# Substitutions in a minibinder against UPF0336 protein G1H10_08840

The starting design was a 92-residue minibinder modelled against UPF0336 protein G1H10_08840 from Actinomycetes.

Target sequence: MAIDSSAVGRVYPPQPYEVSREKVREFAEAIGDTNPVYVDVEAAKEASHDDVVAPPTFVMIPVMRGFDILMEDLGIEYARVVHVDQYFNYSRPLVVGDRLETTTTLDAIRQVAGNDLLTIRNDVHDAARAHVCTAQATLLIRPEENGDG

Starting binder: SDAIRIAIGPLEPGIYAVAIRASPDASEEDIDEAADELEELLEEELGDVDNARVLVTVPADQLEAAKELVRRRLPDLNLILAPDRYEDPGDN

Predicted structure:
Amino acid sequence: MAIDSSAVGRVYPPQPYEVSREKVREFAEAIGDTNPVYVDVEAAKEASHDDVVAPPTFVMIPVMRGFDILMEDLGIEYARVVHVDQYFNYSRPLVVGDRLETTTTLDAIRQVAGNDLLTIRNDVHDAARAHVCTAQATLLIRPEENGDG
Amino acid sequence: SDAIRIAIGPLEPGIYAVAIRASPDASEEDIDEAADELEELLEEELGDVDNARVLVTVPADQLEAAKELVRRRLPDLNLILAPDRYEDPGDN
Repeated sequence: MAIDSSAVGRVYPPQPYEVSREKVREFAEAIGDTNPVYVDVEAAKEASHDDVVAPPTFVMIPVMRGFDILMEDLGIEYARVVHVDQYFNYSRPLVVGDRLETTTTLDAIRQVAGNDLLTIRNDVHDAARAHVCTAQATLLIRPEENGDG
Repeated sequence: SDAIRIAIGPLEPGIYAVAIRASPDASEEDIDEAADELEELLEEELGDVDNARVLVTVPADQLEAAKELVRRRLPDLNLILAPDRYEDPGDN
């Protein structure tokens, strides 16, 4: 039940993710965001971007894959996870064509009323190893319910 | 209602993308109705809400209110609330 505190500081292998024009368009459609910078190269260039950019929350796609690796390592079932906080610190937006690498780090574990509270950091870099985004999540891991589950 | 806008679509297997935004005019009743609507939509789309992951995009200035609403009205759903804003390094 309690997560081994010796896991604090673990850094998981970088995971690749390529930002595709089609996936960015699909994501923008799914969230109902009609901002043309997500679909139209000329609109994106008028807004001073090199090409179509992804919405700010699109980065959660590779970030959540990093969560999967961490949760598998720690033996955490996703059903017991409560996502408490999510923050981003971008150096620049994700751009179509980016070949990203996301490195997931377990920065902290605290005990709160019988739950584990995890601070997880995801550092996203491009193919030139330049920083693109750092995401930070706070996850609450609930104990198993009544042993039924 | 027009005071709260909800958009939803599939993102990957077992993962849905949602966006929620409230107009400045939204009343507490509008917000409560939107929470009911969101729950119904997720039950319809997901089937097994306990194992689904839902990425919820919210305006950054509405993030704290959205977290409070989810905690109060939808505590059994595992929603990933994320702000719809690129933050400048050094600005918050």

Every structure and effect described here was predicted by computer, and none was confirmed by experiment.

The binder laid its strands against a largely hydrophobic surface. Its Ala7, Leu11, Ile15, Ala19 and Leu55 covered the target's helical residues Phe27, Ile31, Met60, Ile61 and Met64. Binder Glu12, Arg53 and Lys67 formed salt bridges with target Arg65, Asp68 and Asp85, respectively. Near the binder's C-terminus, Tyr86 rested against target Pro55, Pro56, Tyr90 and Pro93.

Each round made substitutions in the incumbent, the best binder so far, and was judged against it.

## Round 1: I8A and E87N

With I8A and E87N, the modelled interface improved, and the variant became the incumbent. In the binder's first strand, Ile8 had only grazed target Ala30, whereas Ala8 formed a backbone hydrogen bond with it. In the binder's tail, Asn87 replaced a loosely held glutamate, packed against target Asn89 and Tyr90, and hydrogen-bonded to the Tyr90 backbone. Neighbouring binder Asp88 also gained a backbone bond to target Phe88. Shorter side chains may have let the chains approach more closely, although neither substitution was tested alone.

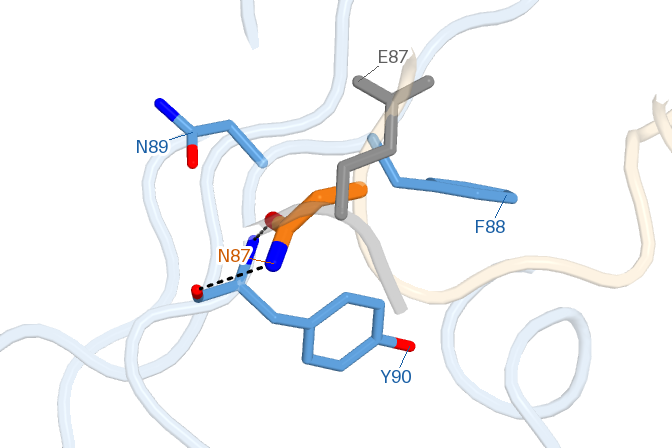
E87N beside target Phe88, Asn89 and Tyr90, with the old side chain gray, the new one orange and target residues blue. Here and below, any dashes link polar atoms that lie close in one sampled model; the text follows the consensus of the predictions, so the two can differ.

## Round 2: A52L and R53D

A52L and R53D left the modelled interface about the same, so the incumbent stayed. In the binder's third strand, Asp53 exchanged arginine's salt bridge to target Asp68 for a like-charge approach. However, it touched target Met64 and hydrogen-bonded to target Tyr78, as did the backbone of binder Leu52. These gains may have offset the repulsion.

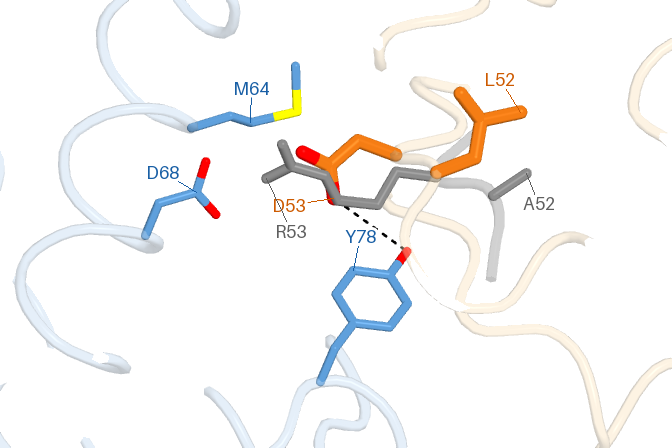
R53D and A52L near target Met64, Asp68 and Tyr78.

## Round 3: D50P and P83S

D50P and P83S improved the modelled interface and were carried forward. Binder loop position 50 had no lasting target contact before or after. In the fourth strand, Ser83 gave up proline's packing on target Gln86 and Phe88. Elsewhere, binder Asn51 met target Tyr78, binder Lys67 hydrogen-bonded to target Tyr87, and binder Asp84 no longer lay close to target Asp33. The benefit was probably indirect, perhaps through altered backbone flexibility.

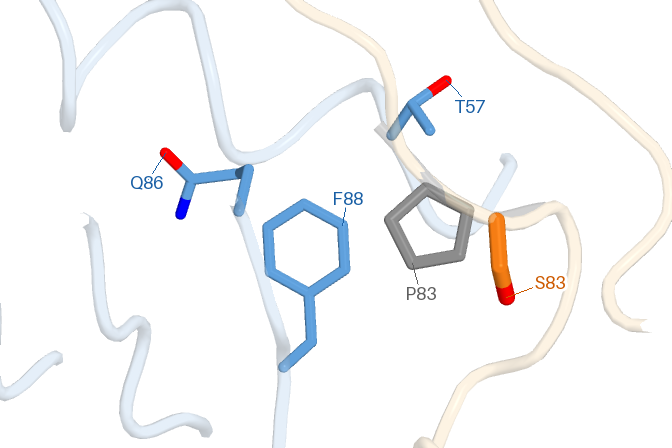
P83S near target Thr57, Gln86 and Phe88.

## Round 4: G9R and A17G

The modelled interface deteriorated with G9R and A17G, and both were discarded. Binder Arg9 gained a salt bridge to target Glu29, while Gly17, in the second strand, lost alanine's faint contacts with target Phe27 and Ile31. Binder Ala8 also lost its backbone bond to target Ala30, and binder Ala7 left target Ile31. The new ion pair apparently could not compensate for a loosened first strand.

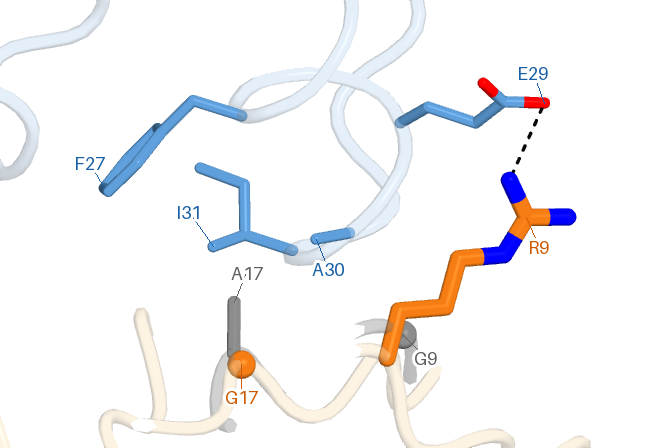
G9R and A17G near target Phe27, Glu29, Ala30 and Ile31.

## Round 5: A8G and P10K

After A8G and P10K, the modelled interface was essentially unchanged, and the incumbent stood. Binder Gly8 kept the backbone bond to target Ala30, which suggested that it needed no side chain. Binder Pro10 had only brushed Ala30, so little was lost when Lys10 made no steady contact.

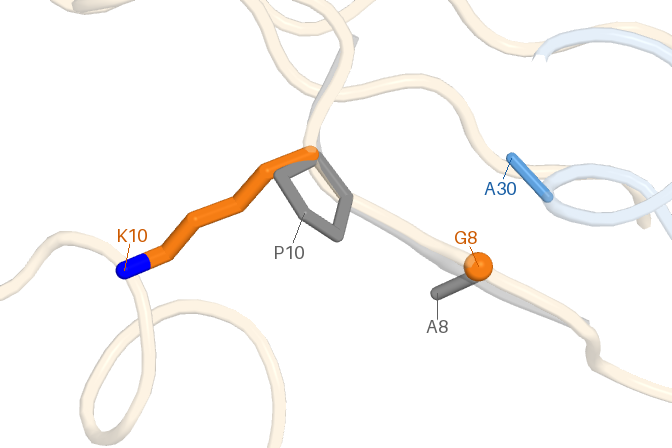
A8G and P10K beside target Ala30.

## Round 6: L11V and A19G

L11V and A19G gave an improved modelled interface and a new incumbent. Binder Val11 retained leucine's backbone bond to target Lys23 and its packing on target Phe27, but no longer reached target Ile61. Binder Glu12 took over that contact and added a salt bridge to Lys23. Similarly, as binder Gly19 largely withdrew from target Ile31, binder Thr57 packed against it. Trimming the side chains seemed to make room for their neighbours.

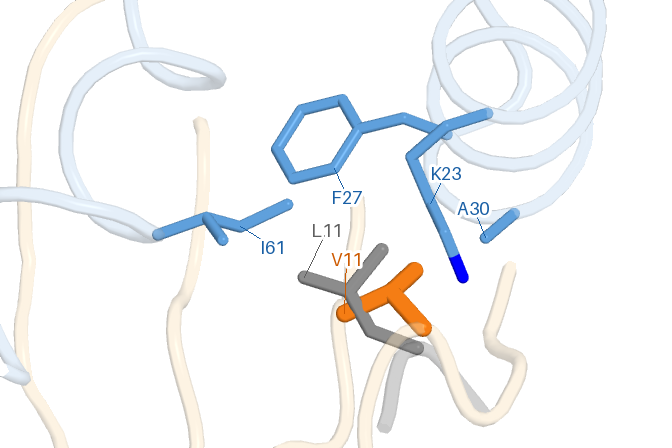
L11V among target Lys23, Phe27, Ala30 and Ile61.

## Round 7: A17V and N78F

A17V and N78F caused the modelled interface to deteriorate and were dropped. Binder Val17 packed more fully than alanine on target Phe27 and Ala30, and binder loop residue Phe78 contacted target Tyr78, Val81, His83 and Leu139. Phenylalanine, however, could not reproduce asparagine's hydrogen bonds to target Tyr78 and the backbone of Val81 and His83. Covering those polar groups without a partner, or crowding at position 17, may have outweighed the added packing.

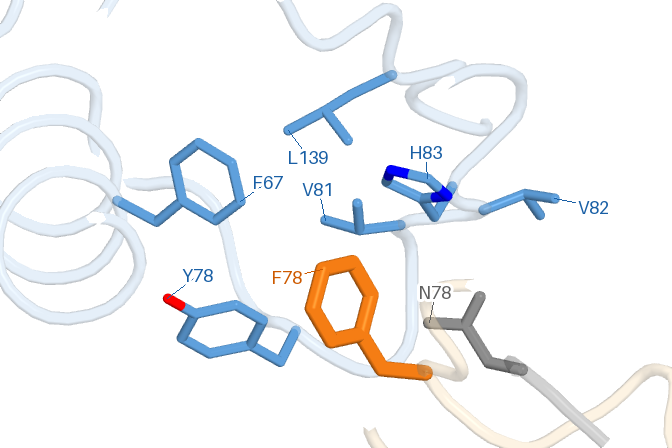
N78F among target Tyr78, Val81, His83 and Leu139.

## Round 8: N51D and L77R

N51D and L77R made no appreciable difference to the modelled interface and were not kept. Binder Asp51 touched target Tyr78 more lightly than asparagine had, and binder loop position 77 had no steady contact with either side chain.

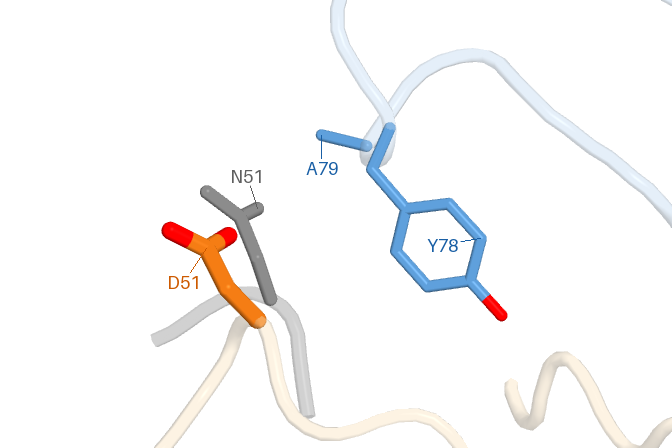
N51D near target Tyr78 and Ala79.

## Round 9: T57Y and D88M

With T57Y and D88M, the modelled interface deteriorated sharply, and the incumbent remained. In the binder's third strand, Tyr57 still touched target Ile31 but lost threonine's packing and hydrogen bond with target Thr57. Binder Met88 abandoned aspartate's hydrogen bonds to target Phe88 and lay instead against target Tyr90, Arg92 and Pro93. Binder Asn87 lost its bond to Tyr90 as well. Either larger side chain could have upset the fit.

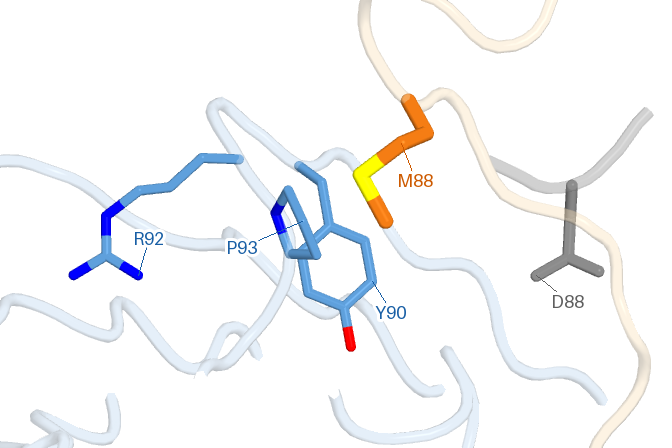
D88M near target Tyr90, Arg92 and Pro93, with the old binder laid onto the new pose.

## Round 10: N51D and V70L

The modelled interface held level with N51D and V70L, so neither was adopted. This time binder Asp51 stayed packed on target Tyr78, while position 70, in the binder's second helix, remained out of steady contact. Binder Asn78 lost its bonds to target Tyr78 and Val81, but binder Arg71 reached the backbone of target His83 and Val84, perhaps compensating.

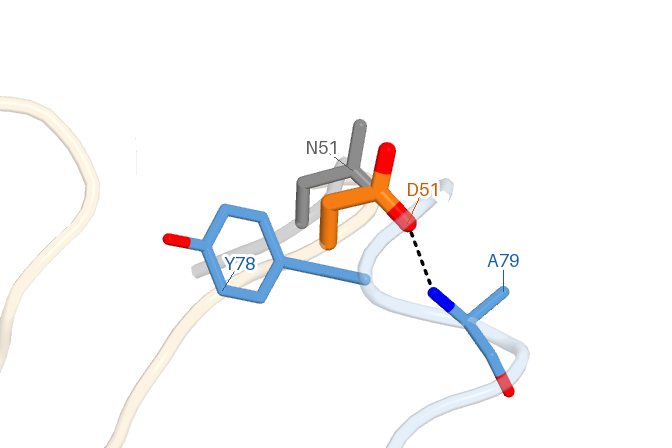
N51D beside target Tyr78 and Ala79.

## Round 11: V70L and R72E

V70L and R72E also left the modelled interface much as it was, and the incumbent was retained. Neither position in the binder's second helix engaged the target before or after, which probably explained why a charge reversal was tolerated. Binder Asn51 and Asn78 lost contacts with target Tyr78, and binder Arg53 gained one, with no net effect.

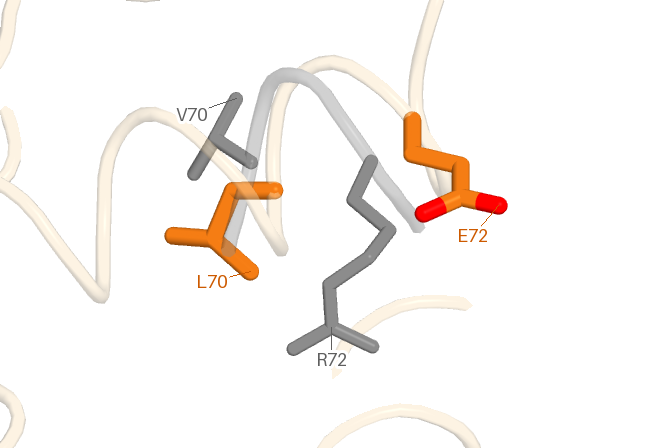
V70L and R72E, with no target residue close enough to be drawn.

## Round 12: S23A and E64R

S23A and E64R produced no real change in the modelled interface and were set aside. Binder loop position 23 made no lasting target contact in either form. Binder Arg64 removed glutamate's like-charge approach to target Asp85 but formed no salt bridge, so that repulsion had probably cost little.

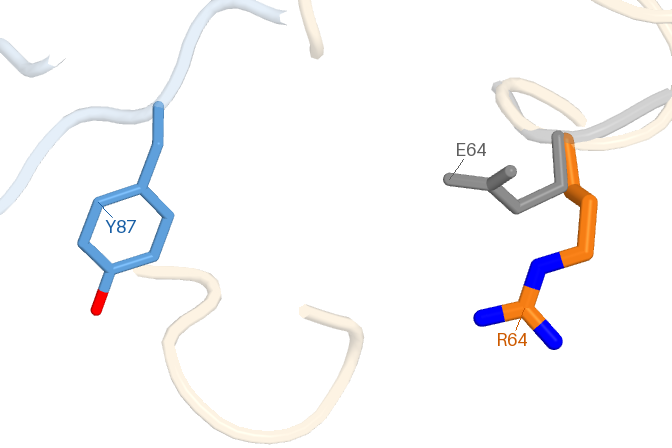
E64R near target Tyr87.

## Round 13: V11E and A17F

V11E and A17F brought a severe deterioration in the modelled interface and were rejected. Binder Glu11 lost valine's hold on target Lys23 and Phe27, while binder Phe17 now packed on Phe27 and Ile61. Binder Ala7, Ala8 and Glu12 lost contacts too. A charge facing hydrophobic surface, a ring replacing alanine, or both, had probably dislodged the first strand.

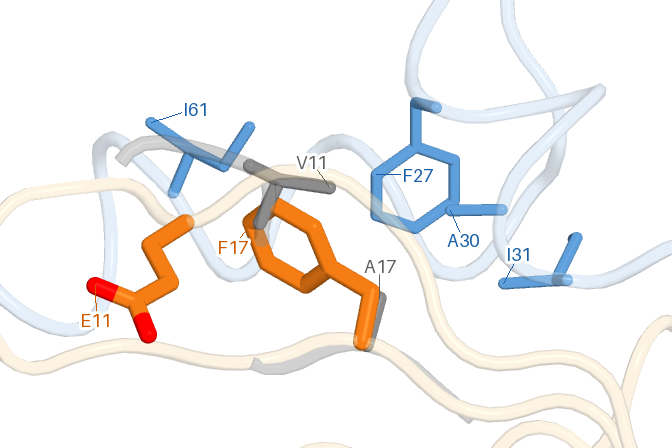
A17F and V11E near target Phe27, Ala30, Ile31 and Ile61.

## Round 14: L81R and D88F

The modelled interface deteriorated greatly with L81R and D88F, and the incumbent stayed. In the binder's fourth strand, Arg81 only skimmed the target, much as leucine had. Binder Phe88 packed on target Tyr90 but lost the bonds to target Phe88, echoing methionine in round 9. This pattern implicated position 88, although it was never changed alone.

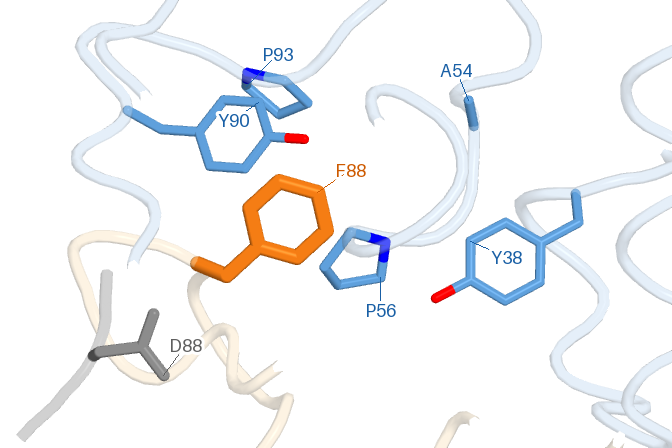
D88F near target Tyr38, Ala54, Pro56, Tyr90 and Pro93, with the old binder laid onto the new pose.

## Round 15: N51Q and N87L

Under N51Q and N87L, the modelled interface deteriorated, and neither was kept. Binder Gln51 left target Tyr78, but that contact had disappeared without net cost in round 11. The likelier cause was binder Leu87, which still packed on target Asn89 but lacked the amide to hydrogen-bond to the target's Tyr90 backbone.

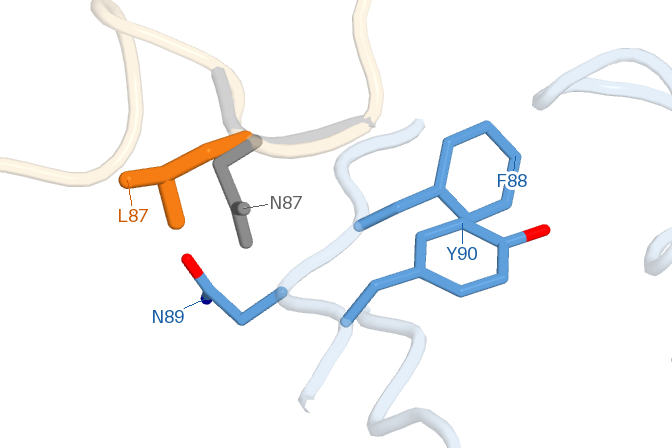
N87L beside target Phe88, Asn89 and Tyr90.

## The final design

The best design emerged from round 6 and carried I8A, L11V, A19G, D50P, P83S and E87N. Its modelled interface was confidently predicted and much improved over the start.

Final binder: SDAIRIAAGPVEPGIYAVGIRASPDASEEDIDEAADELEELLEEELGDVPNARVLVTVPADQLEAAKELVRRRLPDLNLILASDRYNDPGDN

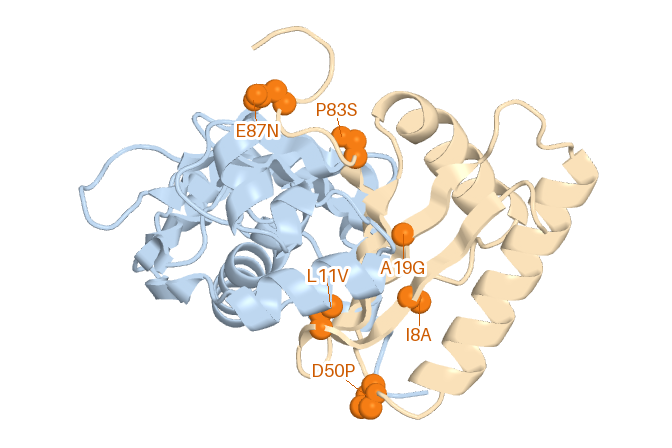
The final complex, with the target pale blue, the binder pale orange and side chains that differ from the start as orange spheres.

## What the predictions favored

Against the target's helices, the predictions favored compact side chains: alanine or glycine at binder position 8 for the backbone bond to target Ala30, valine at 11 against target Phe27, alanine at 17 and glycine at 19. Binder Ile15 and Leu55 supplied hydrophobic packing, and Glu12 paired with target Lys23 and Arg65. Binder Thr57 offered both packing and a hydrogen bond.

Along the target's strands, the predictions favored short polar residues, with binder Asn78, Asn87 and Asp88 bonding to exposed backbone and Tyr86 providing aromatic contact nearby. Binder positions 10, 23, 51, 64, 70, 72 and 77 tolerated some change without benefit.

Because substitutions came in pairs, individual effects remained inferences. The predictions nevertheless argued against charge at binder positions 9 and 11, replacing Ala17, bulk at 57, and hydrophobic residues at 78, 87 or 88, where added packing did not appear to make up for lost hydrogen bonds.